Interviewer: A single tryptophan sits in a loop at this site, beside helices bearing hydrophobic patches and several glutamates. The target is a bacterial DUF2267 domain-containing protein: MSSAGLEVFDTTVHKTNQWVNQLAEQLGWEDKHRVFQVLRVTLHTLRDRVPVEEATQLGAQLPILLAGFYYEDWKPAQTPHKERSKEEFLAPIRNYCQEVGLDTDPEPIARQVFRLLSDRIATGEIEEIAAMLPASIRDLWPQAAQV

The starting binder has three helices and 94 residues: KKKKKKKEDVLDEELAKAGRRFRKAKKKGGSRSEIREVRAEFLEAFRKVFERDLEEFKEAIKDEEDEEIVAEAETFIKKAEKVFKEVAEALENQ

What are the comparisons based on?

Designer: Every structure and every effect on binding is computed, not measured. Each candidate is compared with the parent, the best design so far, and substitutions always refer to the binder.

Interviewer: Is complex formation favoured by Leu15Pro, Phe42Tyr, Glu72Ala and Val87Pro together?

Designer: It is predicted to be strongly disfavoured, and no reliable arrangement emerges. In the parent, Phe42 rests on target Glu53 and Thr56, and Val87 on target Tyr71 and Trp74. Prolines may disrupt the first and third helices, but the four effects cannot be separated.

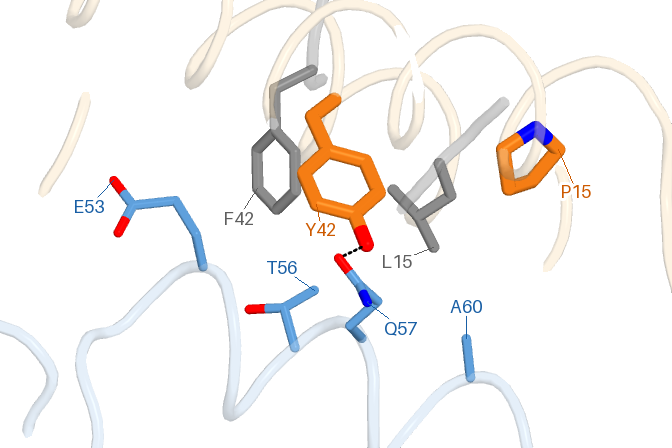
Phe42Tyr and Leu15Pro near target Glu53, Thr56, Gln57 and Ala60, with old side chains gray, new ones orange and target residues blue. In every panel, a dashed line is a polar contact in that particular model; only those that persist from model to model count as bonds in the text.

Interviewer: Do Ala16Asp, Phe57Leu and Val87Phe give better affinity?

Designer: No, far poorer predicted affinity, with no dependable placement. The parent's Phe57, in the second helix, lies against target Phe9, Val13 and Ile64. Leucine might underfill that patch, or phenylalanine at 87 might crowd its neighbours.

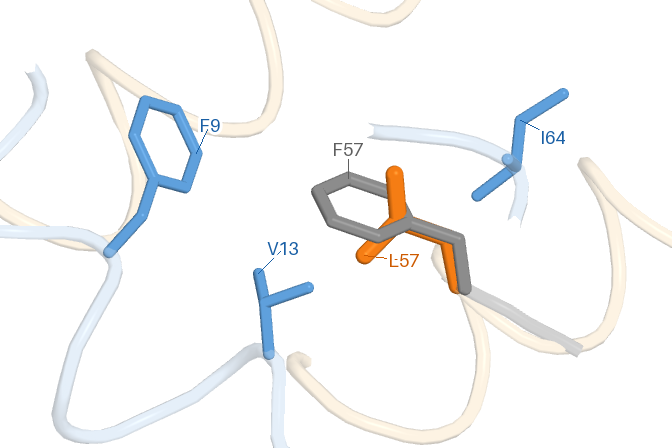
Phe57Leu laid onto the parent's pose, with target Phe9, Val13 and Ile64.

Interviewer: Does Phe42Tyr alone leave the target bound more firmly?

Designer: No, much less firmly in the prediction, which cannot place the binder with confidence. One added hydroxyl on this second-helix ring is enough. Perhaps it fits poorly against target Glu53 and Thr56 in this parent.

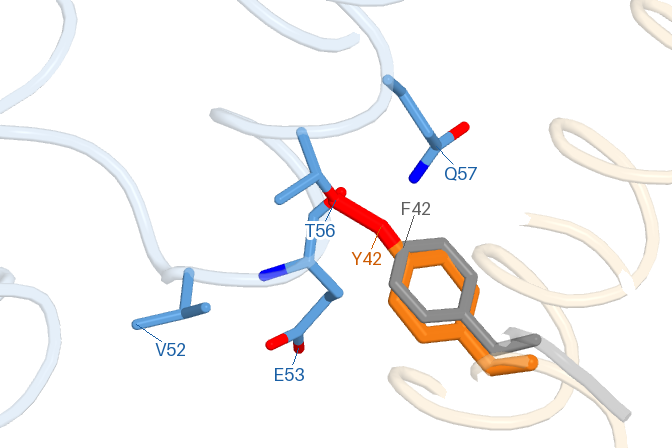
Phe42Tyr with target Val52, Glu53, Thr56 and Gln57.

Interviewer: Is binding favoured by Leu15Pro by itself?

Designer: Disfavoured, as modelled. Leucine only grazes target Gln57 and Ala60, while proline sits against Ala60. The cost may lie in the first helix, since proline cannot donate a backbone hydrogen bond.

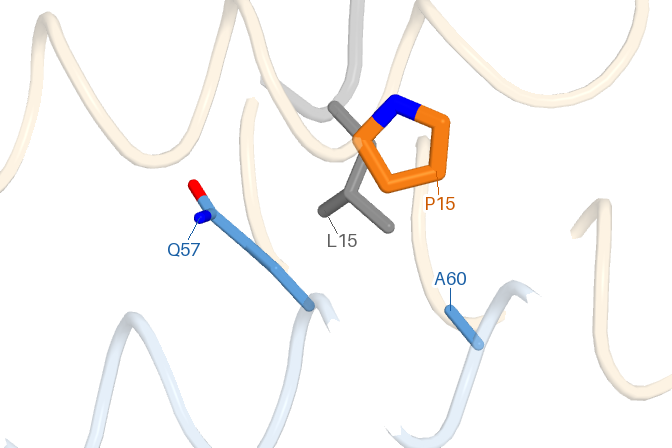
Leu15Pro with target Gln57 and Ala60.

Interviewer: Does Ile69Lys improve affinity?

Designer: Yes, predicted affinity is better, and this becomes the parent. The third-helix residue trades contact with target Val8 for Thr11. Lysine's long chain and charged tip may suit a partly exposed spot, though that swap explains little.

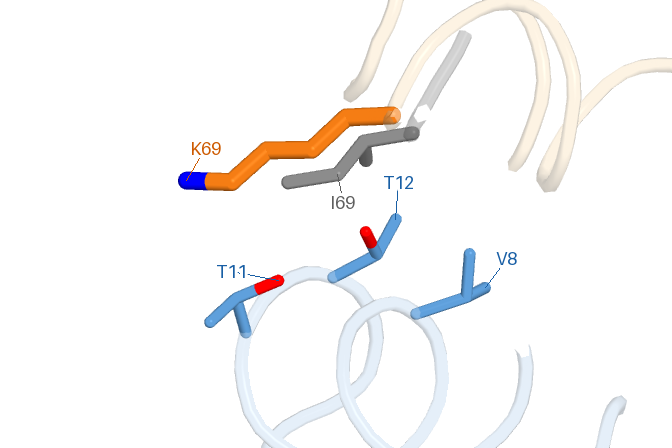
Ile69Lys with target Val8, Thr11 and Thr12.

Interviewer: Is the target held more firmly with Glu72Arg?

Designer: No, less firmly, the model suggests. The binder's Glu72, in the third helix, lies near target Glu7, so reversing its charge looks attractive. Yet arginine finds no lasting partner, and the contacts do not explain the decline.

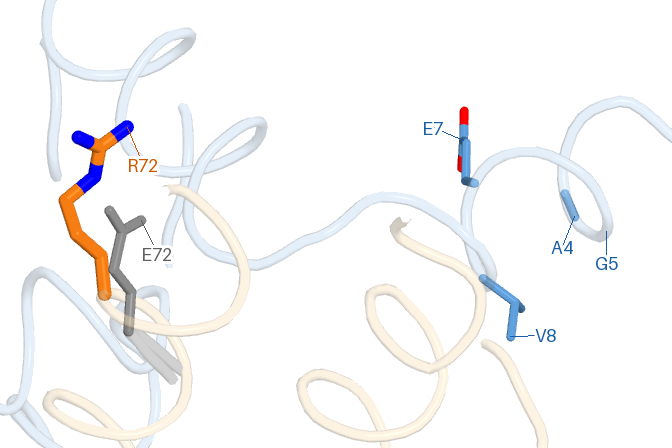
Glu72Arg with target Glu7 and Val8.

Interviewer: Do Phe22Ile, Phe57Tyr, Phe76Ala and Val83Pro favour the complex?

Designer: They are predicted to disfavour it heavily, leaving no trustworthy pose. In the parent, the three rings cover target Glu53, Val13, Ile64 and Leu65, while Val83 meets target Tyr71. Lost hydrophobic surface and a proline in the third helix are both plausible causes.

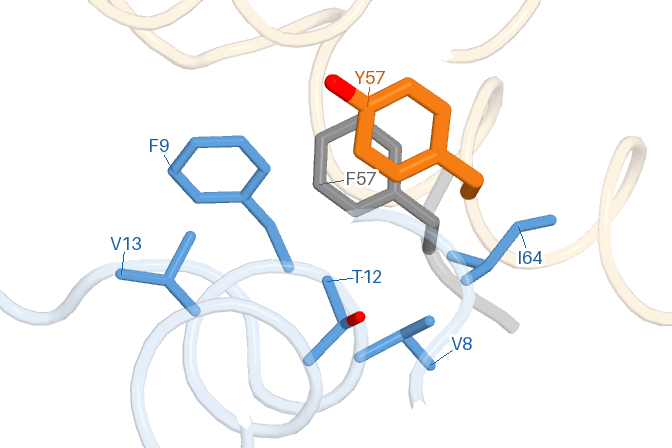
Phe57Tyr with target Phe9, Val13 and Ile64.

Interviewer: Does Glu72His give better affinity than the parent has?

Designer: No, poorer computed affinity. Histidine removes the like-charge pairing and touches target Val8, and the binder shifts, bringing its Phe57 and Phe76 against target Phe9. With arginine also losing ground, I infer that glutamate does something useful here that the contacts miss.

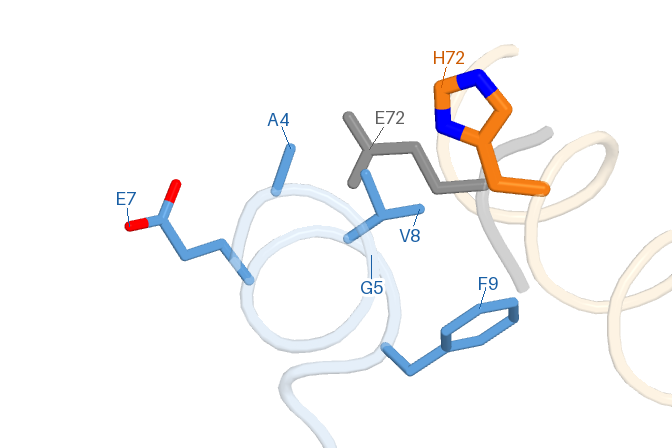
Glu72His with target Glu7, Val8 and Phe9.

Interviewer: Do Leu15Val, Phe22Leu, Arg23Lys and Glu72Met tighten the hold?

Designer: No, the predicted hold is far looser, and the binder's position is uncertain. The parent's Arg23, in the first helix, forms salt bridges with target Glu54 and Glu128. Lysine keeps the charge but may not span both, although any of the four substitutions could contribute.

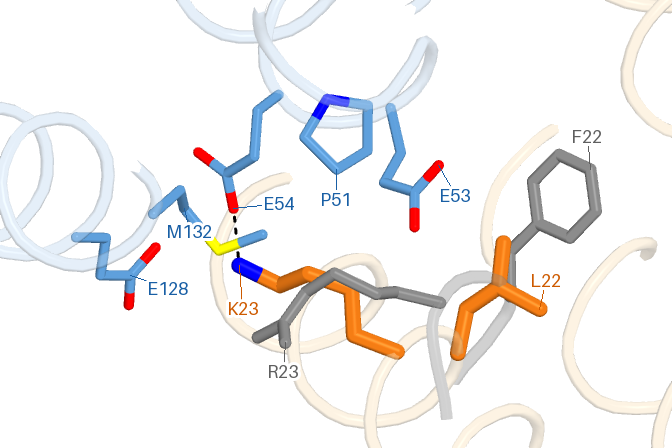
Arg23Lys and Phe22Leu with target Glu53, Glu54, Glu128 and Met132.

Interviewer: Is formation favoured by Lys1Gln, Phe42Tyr and Val83Ile?

Designer: Disfavoured, in the prediction. Tyr42 hydrogen-bonds to target Thr56 and the Glu53 backbone, but the binder shifts and its Phe46 leaves target Tyr71. Ile83 keeps valine's contact with that tyrosine, and position 1 stays out of contact. New hydrogen bonds do not guarantee a gain.

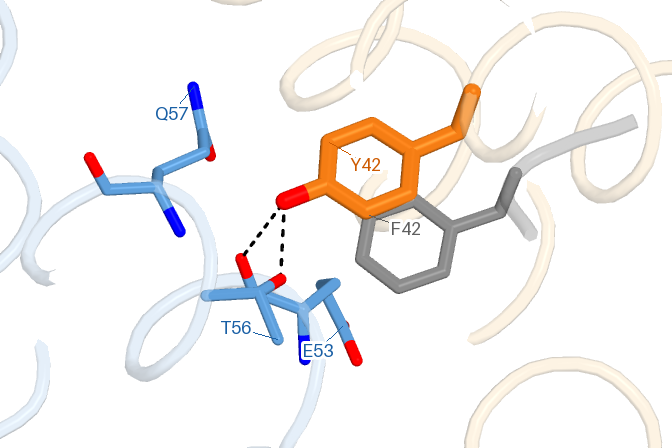
Phe42Tyr with target Glu53, Thr56 and Gln57.

Interviewer: Do Lys4Asn, Ala16Leu, Lys27Arg and Gly30Ala raise affinity?

Designer: Yes, predicted affinity is better, and all four carry forward. In the first helix, Ala16 only brushed target Gln57, whereas leucine lies against it and reaches target Ala122 and Glu125. Arg27 gains a salt bridge to target Glu128, where lysine had no steady partner. Loop positions 4 and 30 make no contact, so the helix pair is the likelier source, though neither is isolated.

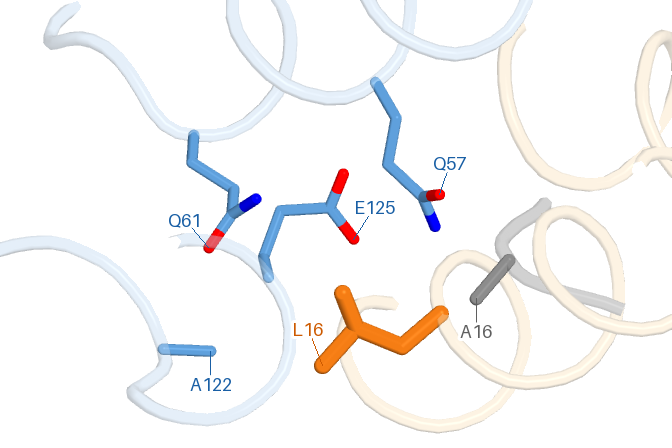
Ala16Leu with target Gln57, Ala122 and Glu125.

Interviewer: Is the target bound more firmly with Phe46His?

Designer: No, about as firmly, as computed, so the parent stays. Histidine keeps this second-helix position against target Thr56 and Ala60 but loses Tyr71. A smaller, more polar ring seems sufficient.

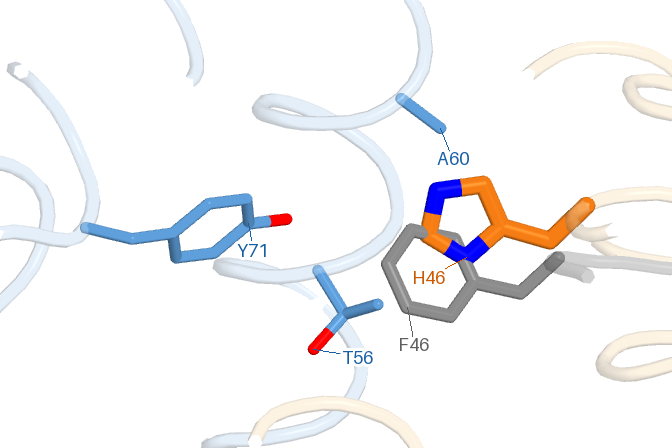
Phe46His with target Thr56, Ala60 and Tyr71.

Interviewer: Is the complex favoured by Glu37Lys, Phe42Tyr and Ala80Leu?

Designer: Favoured, the prediction says, making this the parent. Tyr42 keeps phenylalanine's packing against target Glu53 and Gln57, and adds hydrogen bonds to their backbones and to Thr56. In the third helix, Leu80 reaches target Ile64 where alanine touched nothing, while Lys37 makes no contact. The binder shifts, bringing Val83 to target Trp74 and Glu86 to target Pro76. Given tyrosine's earlier showing, its value probably depends on the surrounding residues.

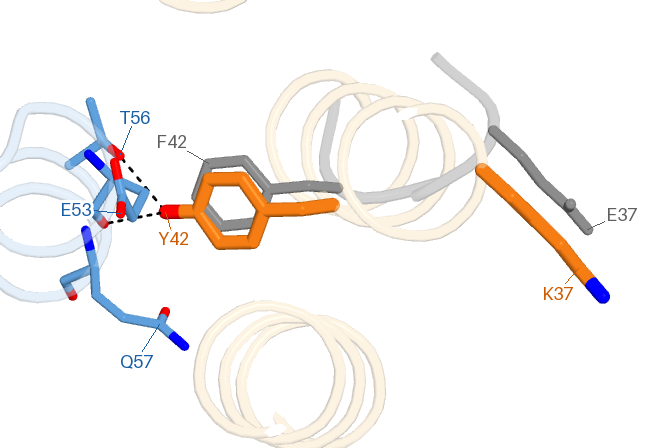
Phe42Tyr and Glu37Lys, with target Glu53, Thr56 and Gln57.

Interviewer: Do Lys6Arg, Glu59Lys, Asp63Tyr and Leu91Val give better affinity?

Designer: No, far poorer modelled affinity. Only position 91, in the third helix, touches the target, and valine still meets Val52 there. The binder shifts, and its Leu16 and Arg23 lose target Glu125, but other contacts form, so the size of the drop is unexplained.

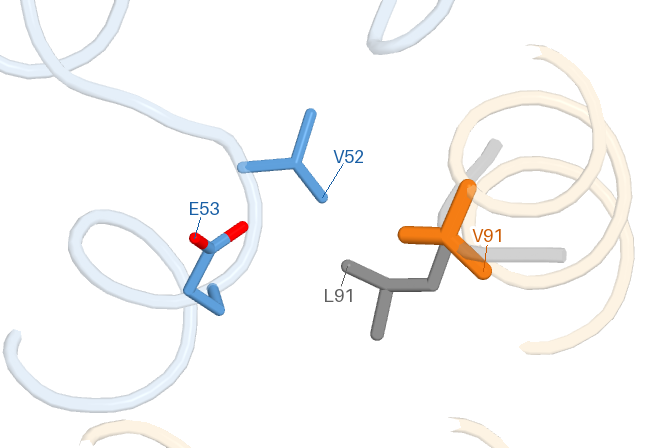
Leu91Val with target Val52 and Glu53.

Interviewer: Do Lys1Gln, Glu34Val and Ile61Val make the grip firmer?

Designer: No, it is predicted to be about as firm, and the parent stands. Val61, in the second helix, meets target Phe9 as isoleucine does, and the other two positions make no contact. The binder's Val83 loses target Trp74 without evident cost.

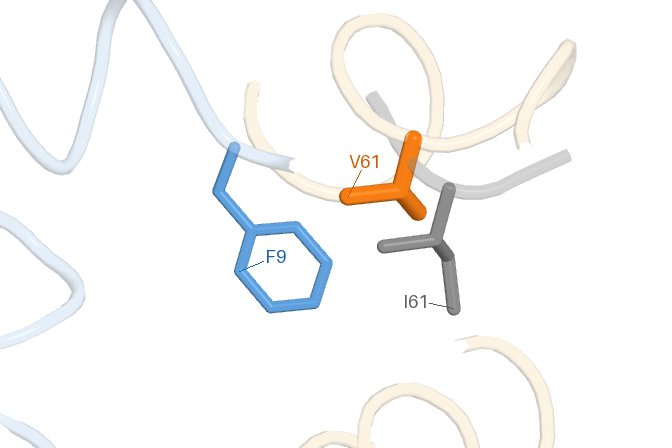
Ile61Val with target Phe9.

Interviewer: Does Val49Thr favour binding?

Designer: It disfavours it, in the model. Valine in the second helix just reaches target Ala60, threonine does not, and the binder's contacts with target Trp74 through Val83 and Pro76 through Glu86 disappear. A hydroxyl may be unwelcome in this nonpolar setting.

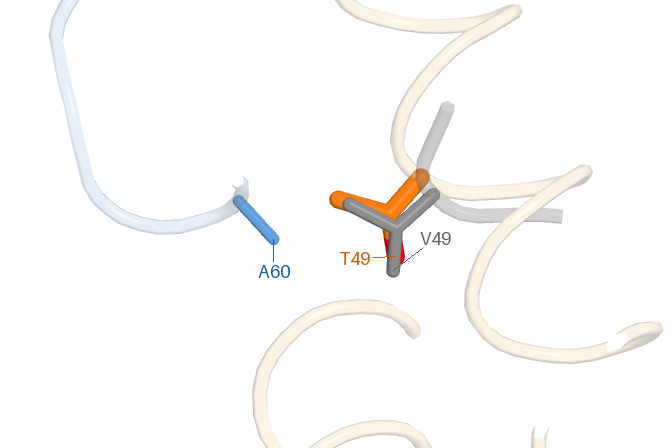
Val49Thr with target Ala60.

Interviewer: Is affinity better with Phe46Tyr, Ile61Val and Asp63Asn?

Designer: No, predicted affinity is about equal, so none is kept. Tyr46 retains target Thr56 and Ala60 and adds a hydrogen bond to Tyr71. As the binder shifts, Val61 loses target Phe9 and Tyr42 loses target Glu53, while Asn63 stays out of contact. Gains and losses may cancel.

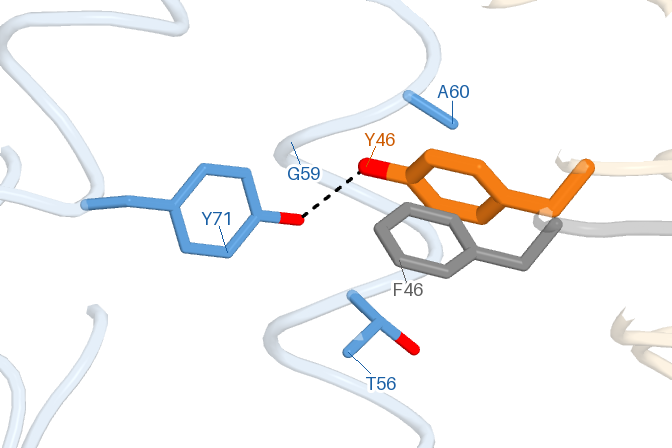
Phe46Tyr with target Thr56, Ala60 and Tyr71.

Interviewer: Which design comes out best overall?

Designer: The one carrying Ile69Lys, then Lys4Asn, Ala16Leu, Lys27Arg and Gly30Ala, then Glu37Lys, Phe42Tyr and Ala80Leu. It is predicted to bind far better than the start, with a confidently modelled interface: KKKNKKKEDVLDEELLKAGRRFRKAKRKGASRSEIRKVRAEYLEAFRKVFERDLEEFKEAIKDEEDEEKVAEAETFIKKLEKVFKEVAEALENQ

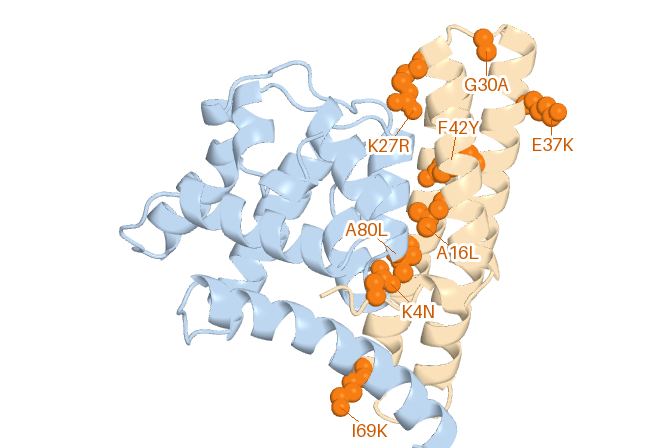
The final complex, with the target pale blue, the binder pale orange and side chains that differ from the start as orange spheres.

Interviewer: What does this target want from a binder?

Designer: The predictions favour positive side chains on the first helix, with Arg23, Lys26 and Arg27 facing target Glu53, Glu54, Glu125 and Glu128, and Leu16 reaching target Ala122. On the second helix, they favour a ring at 42 against target Glu53 and Gln57, though tyrosine appears in an improvement only with Lys37 and Leu80 in an already altered parent. Position 46 accepts several rings over target Thr56 and Ala60.

Elsewhere they favour hydrophobic packing, with Phe57, Phe76 and Leu80 around target Ile64 and Leu65, Val83 and Val87 by target Trp74, and Leu91 on target Val52. Lysine is preferred to isoleucine at 69. They argue against helical prolines, threonine at 49, and arginine or histidine in place of the binder's Glu72, and they counsel caution in altering Arg23 or several interface rings at once.